Side-chain edits in a minibinder against a Neisseria restriction endonuclease

The target is a restriction endonuclease from Neisseria, or possibly one domain of it.

Target sequence: MGKQARLYMVRSTQGALYDVFFERGVAALAWPMLAEAAAKGFGREELTDIYRSAVPDVKLRTAQSGAAQMWRFVNELADGDAVLTYSPALRRYRVGRITGGAVHCPQWDDEKMSLVRPVEWLGEVCRDDLSVAAQRALGSVATLFAVSEACAAEIFERVGFQTA

Starting binder sequence: MREALERLYRLVDEIDAGEGPDIEEFVAATKDLFKVAEHEMIDVAFAAANIINDYEFGKPEREVLEELRRVLRERRAAVREYLRRQ

Modelled complex:
Amino acid sequence: MGKQARLYMVRSTQGALYDVFFERGVAALAWPMLAEAAAKGFGREELTDIYRSAVPDVKLRTAQSGAAQMWRFVNELADGDAVLTYSPALRRYRVGRITGGAVHCPQWDDEKMSLVRPVEWLGEVCRDDLSVAAQRALGSVATLFAVSEACAAEIFERVGFQTA
Amino acid sequence: MREALERLYRLVDEIDAGEGPDIEEFVAATKDLFKVAEHEMIDVAFAAANIINDYEFGKPEREVLEELRRVLRERRAAVREYLRRQ
């Protein structure tokens, strides 16, 4: 079986929620129209259909990507996996460990935090201290994505993240 | 890297010309830039990615494209100076 904890980016609305993730002890995704269905275990196709119904002008690939990210957040990320989030303003990442399952918090729908997982936040890494290869690996247009093993290892070493 | 930056800024020029590239072209150009960018030019890719991220949540494409145009235009002088130094 794969031997290091996996690392995932969970972007925080261009960093607007960076501190809120820390204060509330969570990582969160912002698709309120998908959150209840995702938490109930709906599959990617069902989530895509829900997205397209809620946002009729959305392009298919965008709906599929959002649906996949919500599905992965619930089903692919495991307890004990690592997450990080980025603040462009601070040029800093916060790194933590997932400690529980995904929950829809409808009271936070208007705060772009509809679907959450509890996280024990462990430390921060300055982006400029990372190798260029790591900085590239942490770049994506997606909100949720898996981080390469090499980049994850570099980050884990810097924050003292102990894998299970 | 020059080609990836020129591709991205060609899309900005198309918006200025009223030709209207779609958001998927910016997604592709930004992904390509992340593959090769170094130094301060990786910040250009991050700036674009931050704006594109709003589209994921249902922000109208037209508004996202206009914000991409605005933000990338602000960085054009720095991009041109970087490329001149290469």

All structures and binding effects described here are computed estimates, and it would take experiments to confirm them.

The E24K variant is predicted to bind the target far worse than the starting design, which serves as the current lead. E24 sits in the binder's second helix and only grazes the target's R61, yet with lysine there the model cannot place the binder with confidence. The target's K59 and R61 make this neighborhood positive, so the likely trouble is that an attraction has become a repulsion.

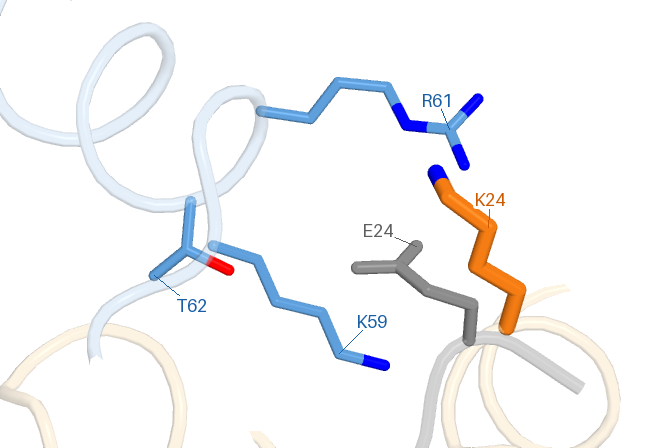
E24K near the target's K59, R61 and T62, with the old side chain in gray, the new one in orange and the target's residues in blue. The close-ups each come from a single predicted structure, whose polar contacts are dashed; the discussion ignores those that don't recur across predictions.

Modeled next is E24A, which appears to impair binding severely. Alanine makes no lasting contact with the target, and contacts loosen elsewhere: the binder's F46 leaves the target's G139, D54 loses its hydrogen bond to Q14, and E56 no longer rests against W31. Alanine brings no positive charge, so repulsion cannot be the whole story at this position. I infer that the acid itself is useful, since charges attract even without close contact.

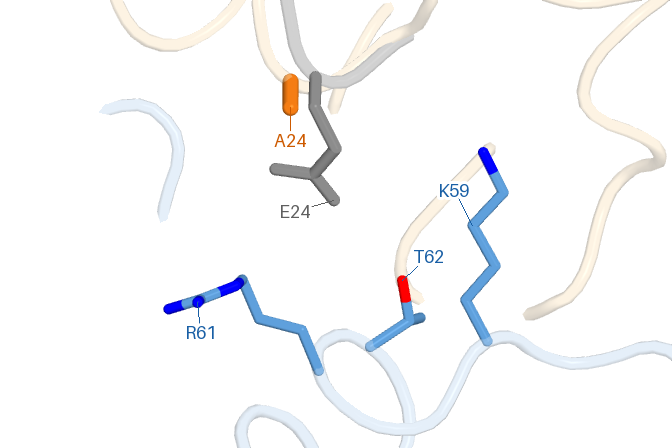
E24A with the target's K59, R61 and T62.

Predicted affinity for the N53W variant goes down. N53, in the third helix, hydrogen-bonds to the target's T143. Tryptophan gives up that bond, spreads against R11, Q14, Y86 and V141, and hydrogen-bonds to the backbone of S140 and V141. Elsewhere the binder's H39 reaches the target's V132, while its E38 loses a salt bridge to R136 and its N50 a hydrogen bond to R11. The extra contact does not pay, perhaps because a small polar side chain fits these target loops better than a bulky ring.

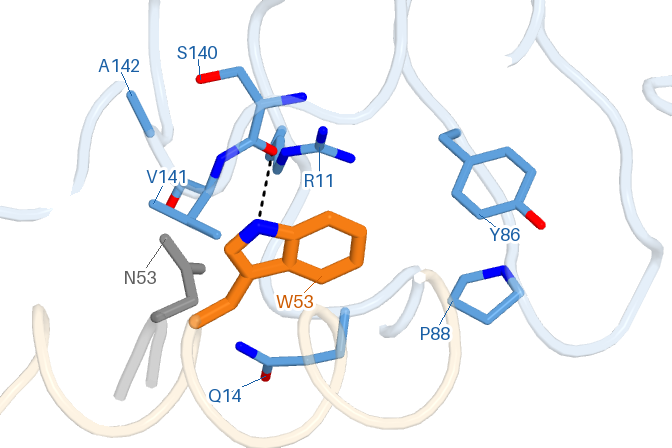
N53W among the target's R11, Q14, Y86, P88, S140, V141 and A142.

With F57K introduced, the computed affinity falls steeply. F57, at the end of the third helix, lies against the target's A30, W31 and T143, and the lysine variant has no reliable docked arrangement. A phenyl ring suits this largely nonpolar patch. Lysine presumably covers it poorly and brings a charge that is costly to shield from water.

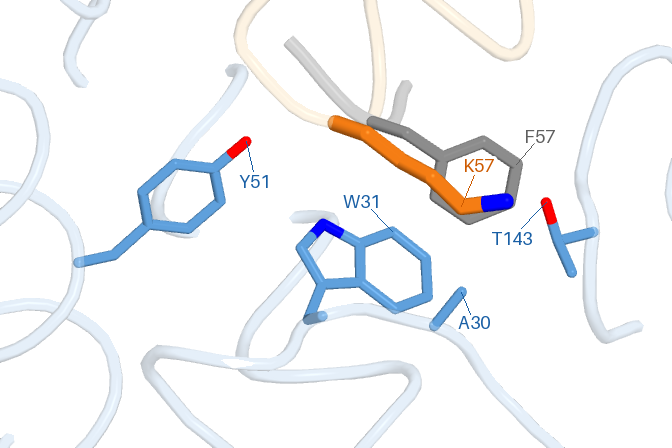
F57K beside the target's A30, W31, Y51 and T143.

V36Q seems, in the model, to diminish affinity greatly. V36 ends the second helix and takes part in a backbone hydrogen bond with the target's R136. With glutamine, the binder's position becomes uncertain. The contacts do not explain this, because glutamine has the same backbone atoms. Possibly the compact, nonpolar valine holds this end of the helix in the shape the bond requires.

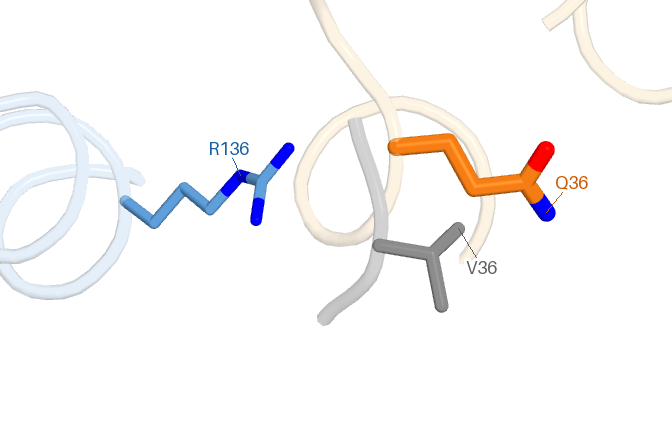
V36Q next to the target's R136.

The F34N variant is expected to bind far worse than the current lead. F34, also in the second helix, rests on G139 and S140 in a target loop, and with asparagine no convincing complex emerges. Glycine leaves its backbone exposed, offering a flat surface for an aromatic ring. The smaller, polar asparagine probably cannot cover it.

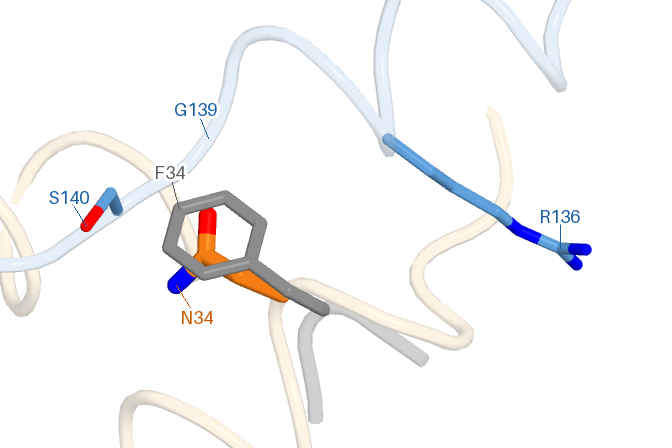
F34N laid onto the earlier design's pose, with the target's R136, G139 and S140.

When E24D is modeled, it appears to leave binding about where it was. The shorter acid brushes the target's K59 instead of R61, and the binder's N53 picks up a contact with R11. Taken with lysine and alanine, this suggests that position 24 needs a negative charge but is flexible about its reach. With no clear gain, the starting design remains the current lead.

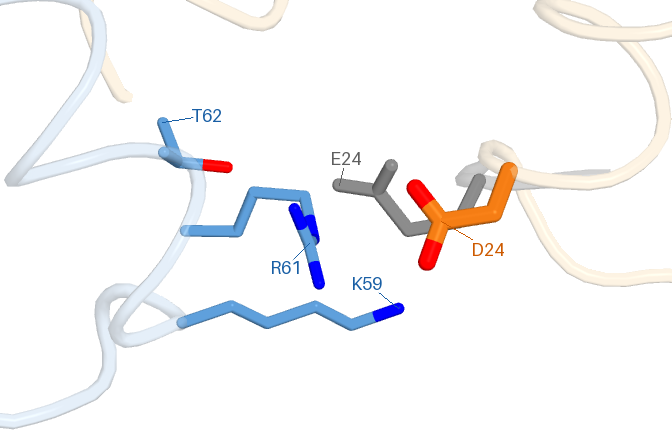
E24D near the target's K59, R61 and T62.

For the N53F variant, predicted affinity drops. Phenylalanine leans on the target's R11 and A142 but cannot replace asparagine's hydrogen bond to T143. As with tryptophan, the binder's E38 loses its salt bridge to R136 and its N50 the hydrogen bond to R11. Both aromatic residues give up the T143 bond and disturb the same contacts, which points to a site that prefers something small and polar.

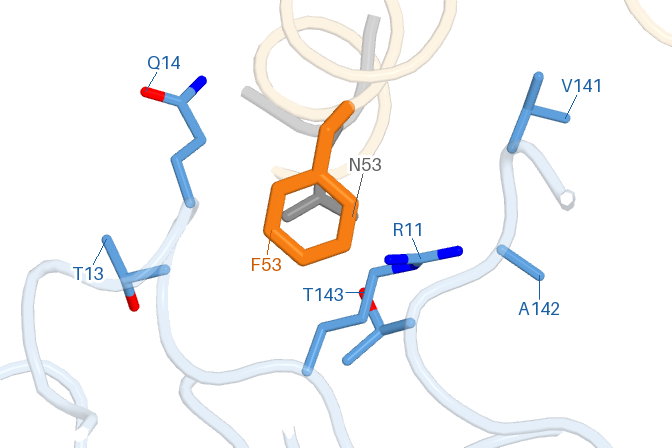
N53F among the target's R11, T13, Q14, V141, A142 and T143.

With E38G introduced, the modeled affinity rises. E38, in the loop between the second and third helices, forms a salt bridge with the target's R136, whereas glycine only skims V132 and R136. The interface resettles around it: the binder's H39 meets V132, F46 shifts from G139 to Q135, and N53 touches R11, while N50 loses its hydrogen bonds to R11 and Q14. An exposed salt bridge is often worth little, and glycine may let the loop turn more comfortably against the target's helix. This also makes the lost E38 and N50 bonds a doubtful explanation for the results at position 53. The E38G variant becomes the current lead.

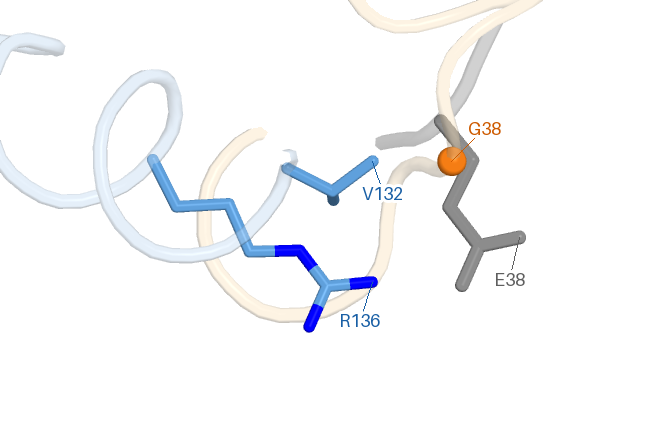
E38G beside the target's V132 and R136.

Y55I, added to that design, seems to enhance the predicted affinity further. In the current lead, Y55 of the third helix has only glancing contact with the target's K59 and T62. Isoleucine has no persistent partner on the target, and the binder's E56 loses a contact with A142. The contacts do not account for the gain, though it may help to remove a large ring that contributes little at the rim. The current lead now carries both E38G and Y55I.

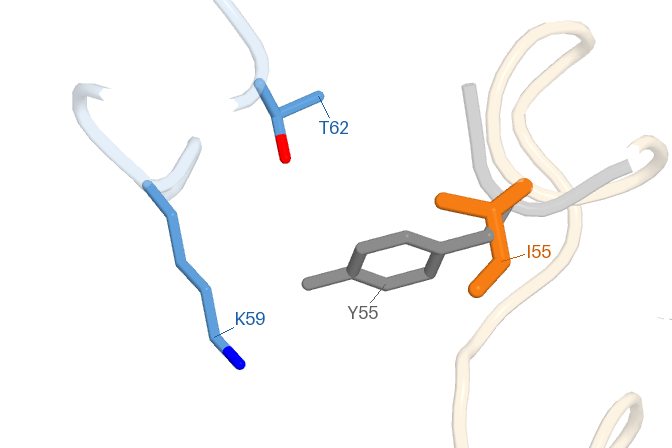
Y55I near the target's K59 and T62.

The F34P variant is predicted to bind far worse. F34 still lies on the target's G139 in the current lead, and with proline the model finds no dependable way to dock the binder. Proline also lacks the backbone NH that a helix relies on, so it may distort the second helix. What it shares with asparagine is the loss of the broad ring, the simplest explanation for both results.

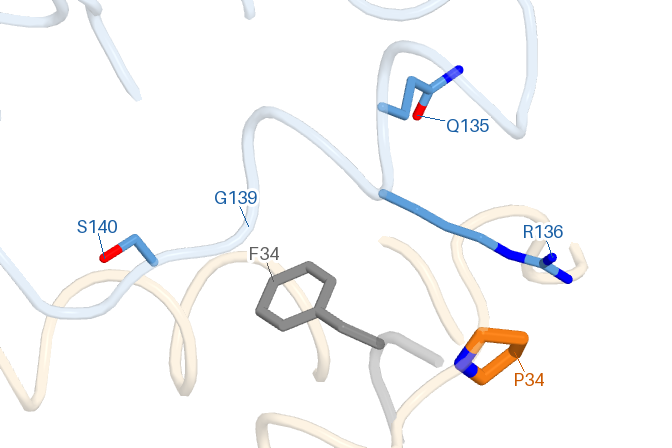
F34P laid onto the earlier design's pose, with the target's Q135, R136, G139 and S140.

The next model carries I42T, which appears to weaken binding sharply. I42, early in the third helix, nestles against the target's Q135 and R136, and the threonine variant cannot be placed reliably. Those target residues have polar tips, but their stems are hydrocarbon and make a good seat for isoleucine. Threonine keeps the branched shape while being shorter and more polar, so it probably leaves that seat underfilled.

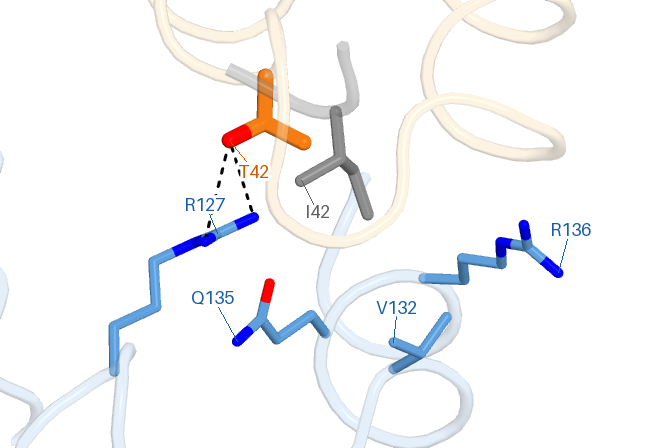
I42T with the target's R127, V132, Q135 and R136.

Predicted affinity for the D43T variant goes down. D43, in the third helix, forms salt bridges with the target's R91 and R127, while threonine manages only a hydrogen bond to R127. The binder's N50 regains its hydrogen bond to R11 and loses its contact with Q14. A neutral hydroxyl seems a poor substitute for a carboxylate that can engage both arginines.

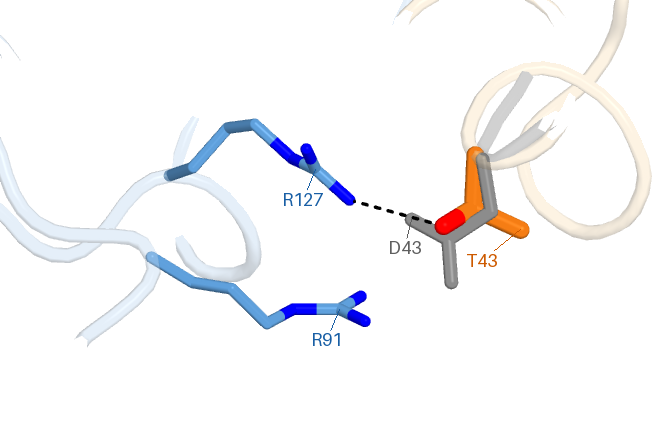
D43T facing the target's R91 and R127.

With G38W introduced, the computed affinity falls far below that of the current lead. Glycine sits lightly beside the target's V132 and R136, and tryptophan leaves the binder without a well-defined placement. The large ring may crowd the target's helix or force the binder's loop out of shape. Glycine ahead of glutamate, with tryptophan far behind, fits a position that rewards small size and backbone freedom.

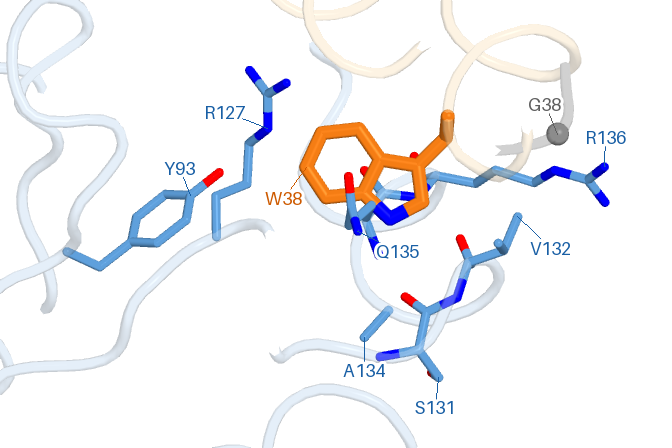
G38W laid onto the earlier design's pose, with the target's Y93, R127, S131, V132, A134, Q135 and R136.

D22F seems to reduce the modeled affinity drastically. D22, in the loop before the second helix, forms a salt bridge with the target's K59, and the phenylalanine variant yields no trustworthy complex. The edit removes an acid from the same positive neighborhood that E24 faces and puts a greasy ring in its place. The lost charge is a likely cause, though a change in the loop's shape could contribute.

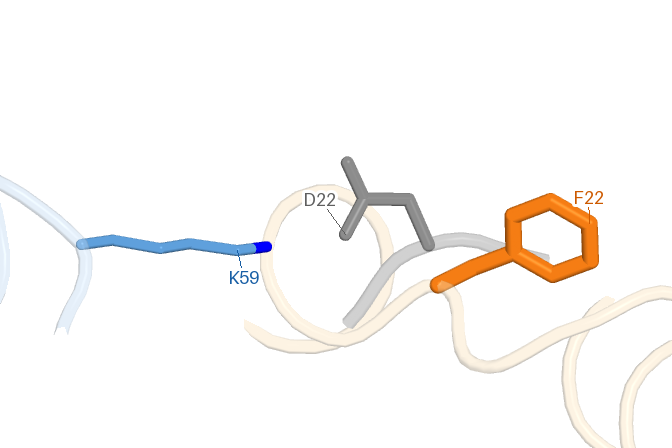
D22F next to the target's K59.

The best design overall is the current lead, carrying E38G and Y55I. It is predicted to bind far better than the starting design, and its interface is modeled with confidence.

Final binder sequence: MREALERLYRLVDEIDAGEGPDIEEFVAATKDLFKVAGHEMIDVAFAAANIINDIEFGKPEREVLEELRRVLRERRAAVREYLRRQ

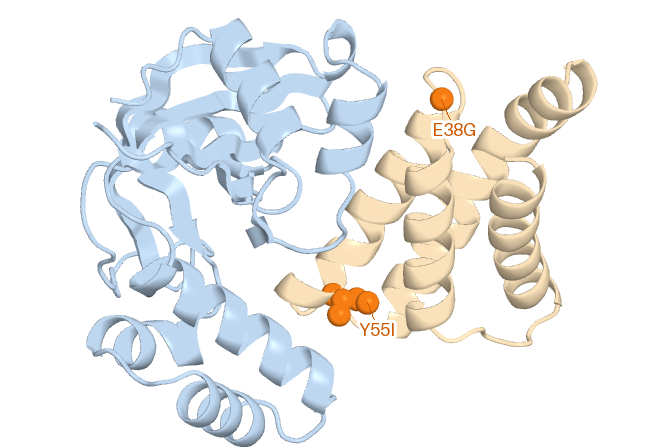
The whole final complex, with the target in pale blue, the binder in pale orange and the side chains that differ from the start as orange spheres.

The predictions favor a binder that meets this target's basic patches with acids. In the final design, the binder's D22 pairs with K59, E24 with R61, and D43 with R91 and R127, and aspartate serves about as well at position 24. They also favor substantial nonpolar side chains at the main packing sites: F34 over the target's G139, I42 against Q135 and R136, and F57 by A30 and T143. Position 53 does best with the small, polar asparagine, which hydrogen-bonds to the target's Q14, T143 and the backbone of V141. Near R136, valine is preferred at binder position 36 and glycine at 38, and at the rim isoleucine is preferred to tyrosine at 55.

Other binder residues share the interface but were never edited, so their preferences are untested. They include F46 against the target's R127 and Q135, A49 and I52 against V141, E56 hydrogen-bonded to Q69 and T143, and E61 paired with K59. What the predictions disfavor is neutralizing the acids at 22, 24 or 43, reversing the charge at 24, shrinking or adding polarity to the nonpolar anchors, putting proline at 34, and placing bulky aromatic rings at 38 or 53.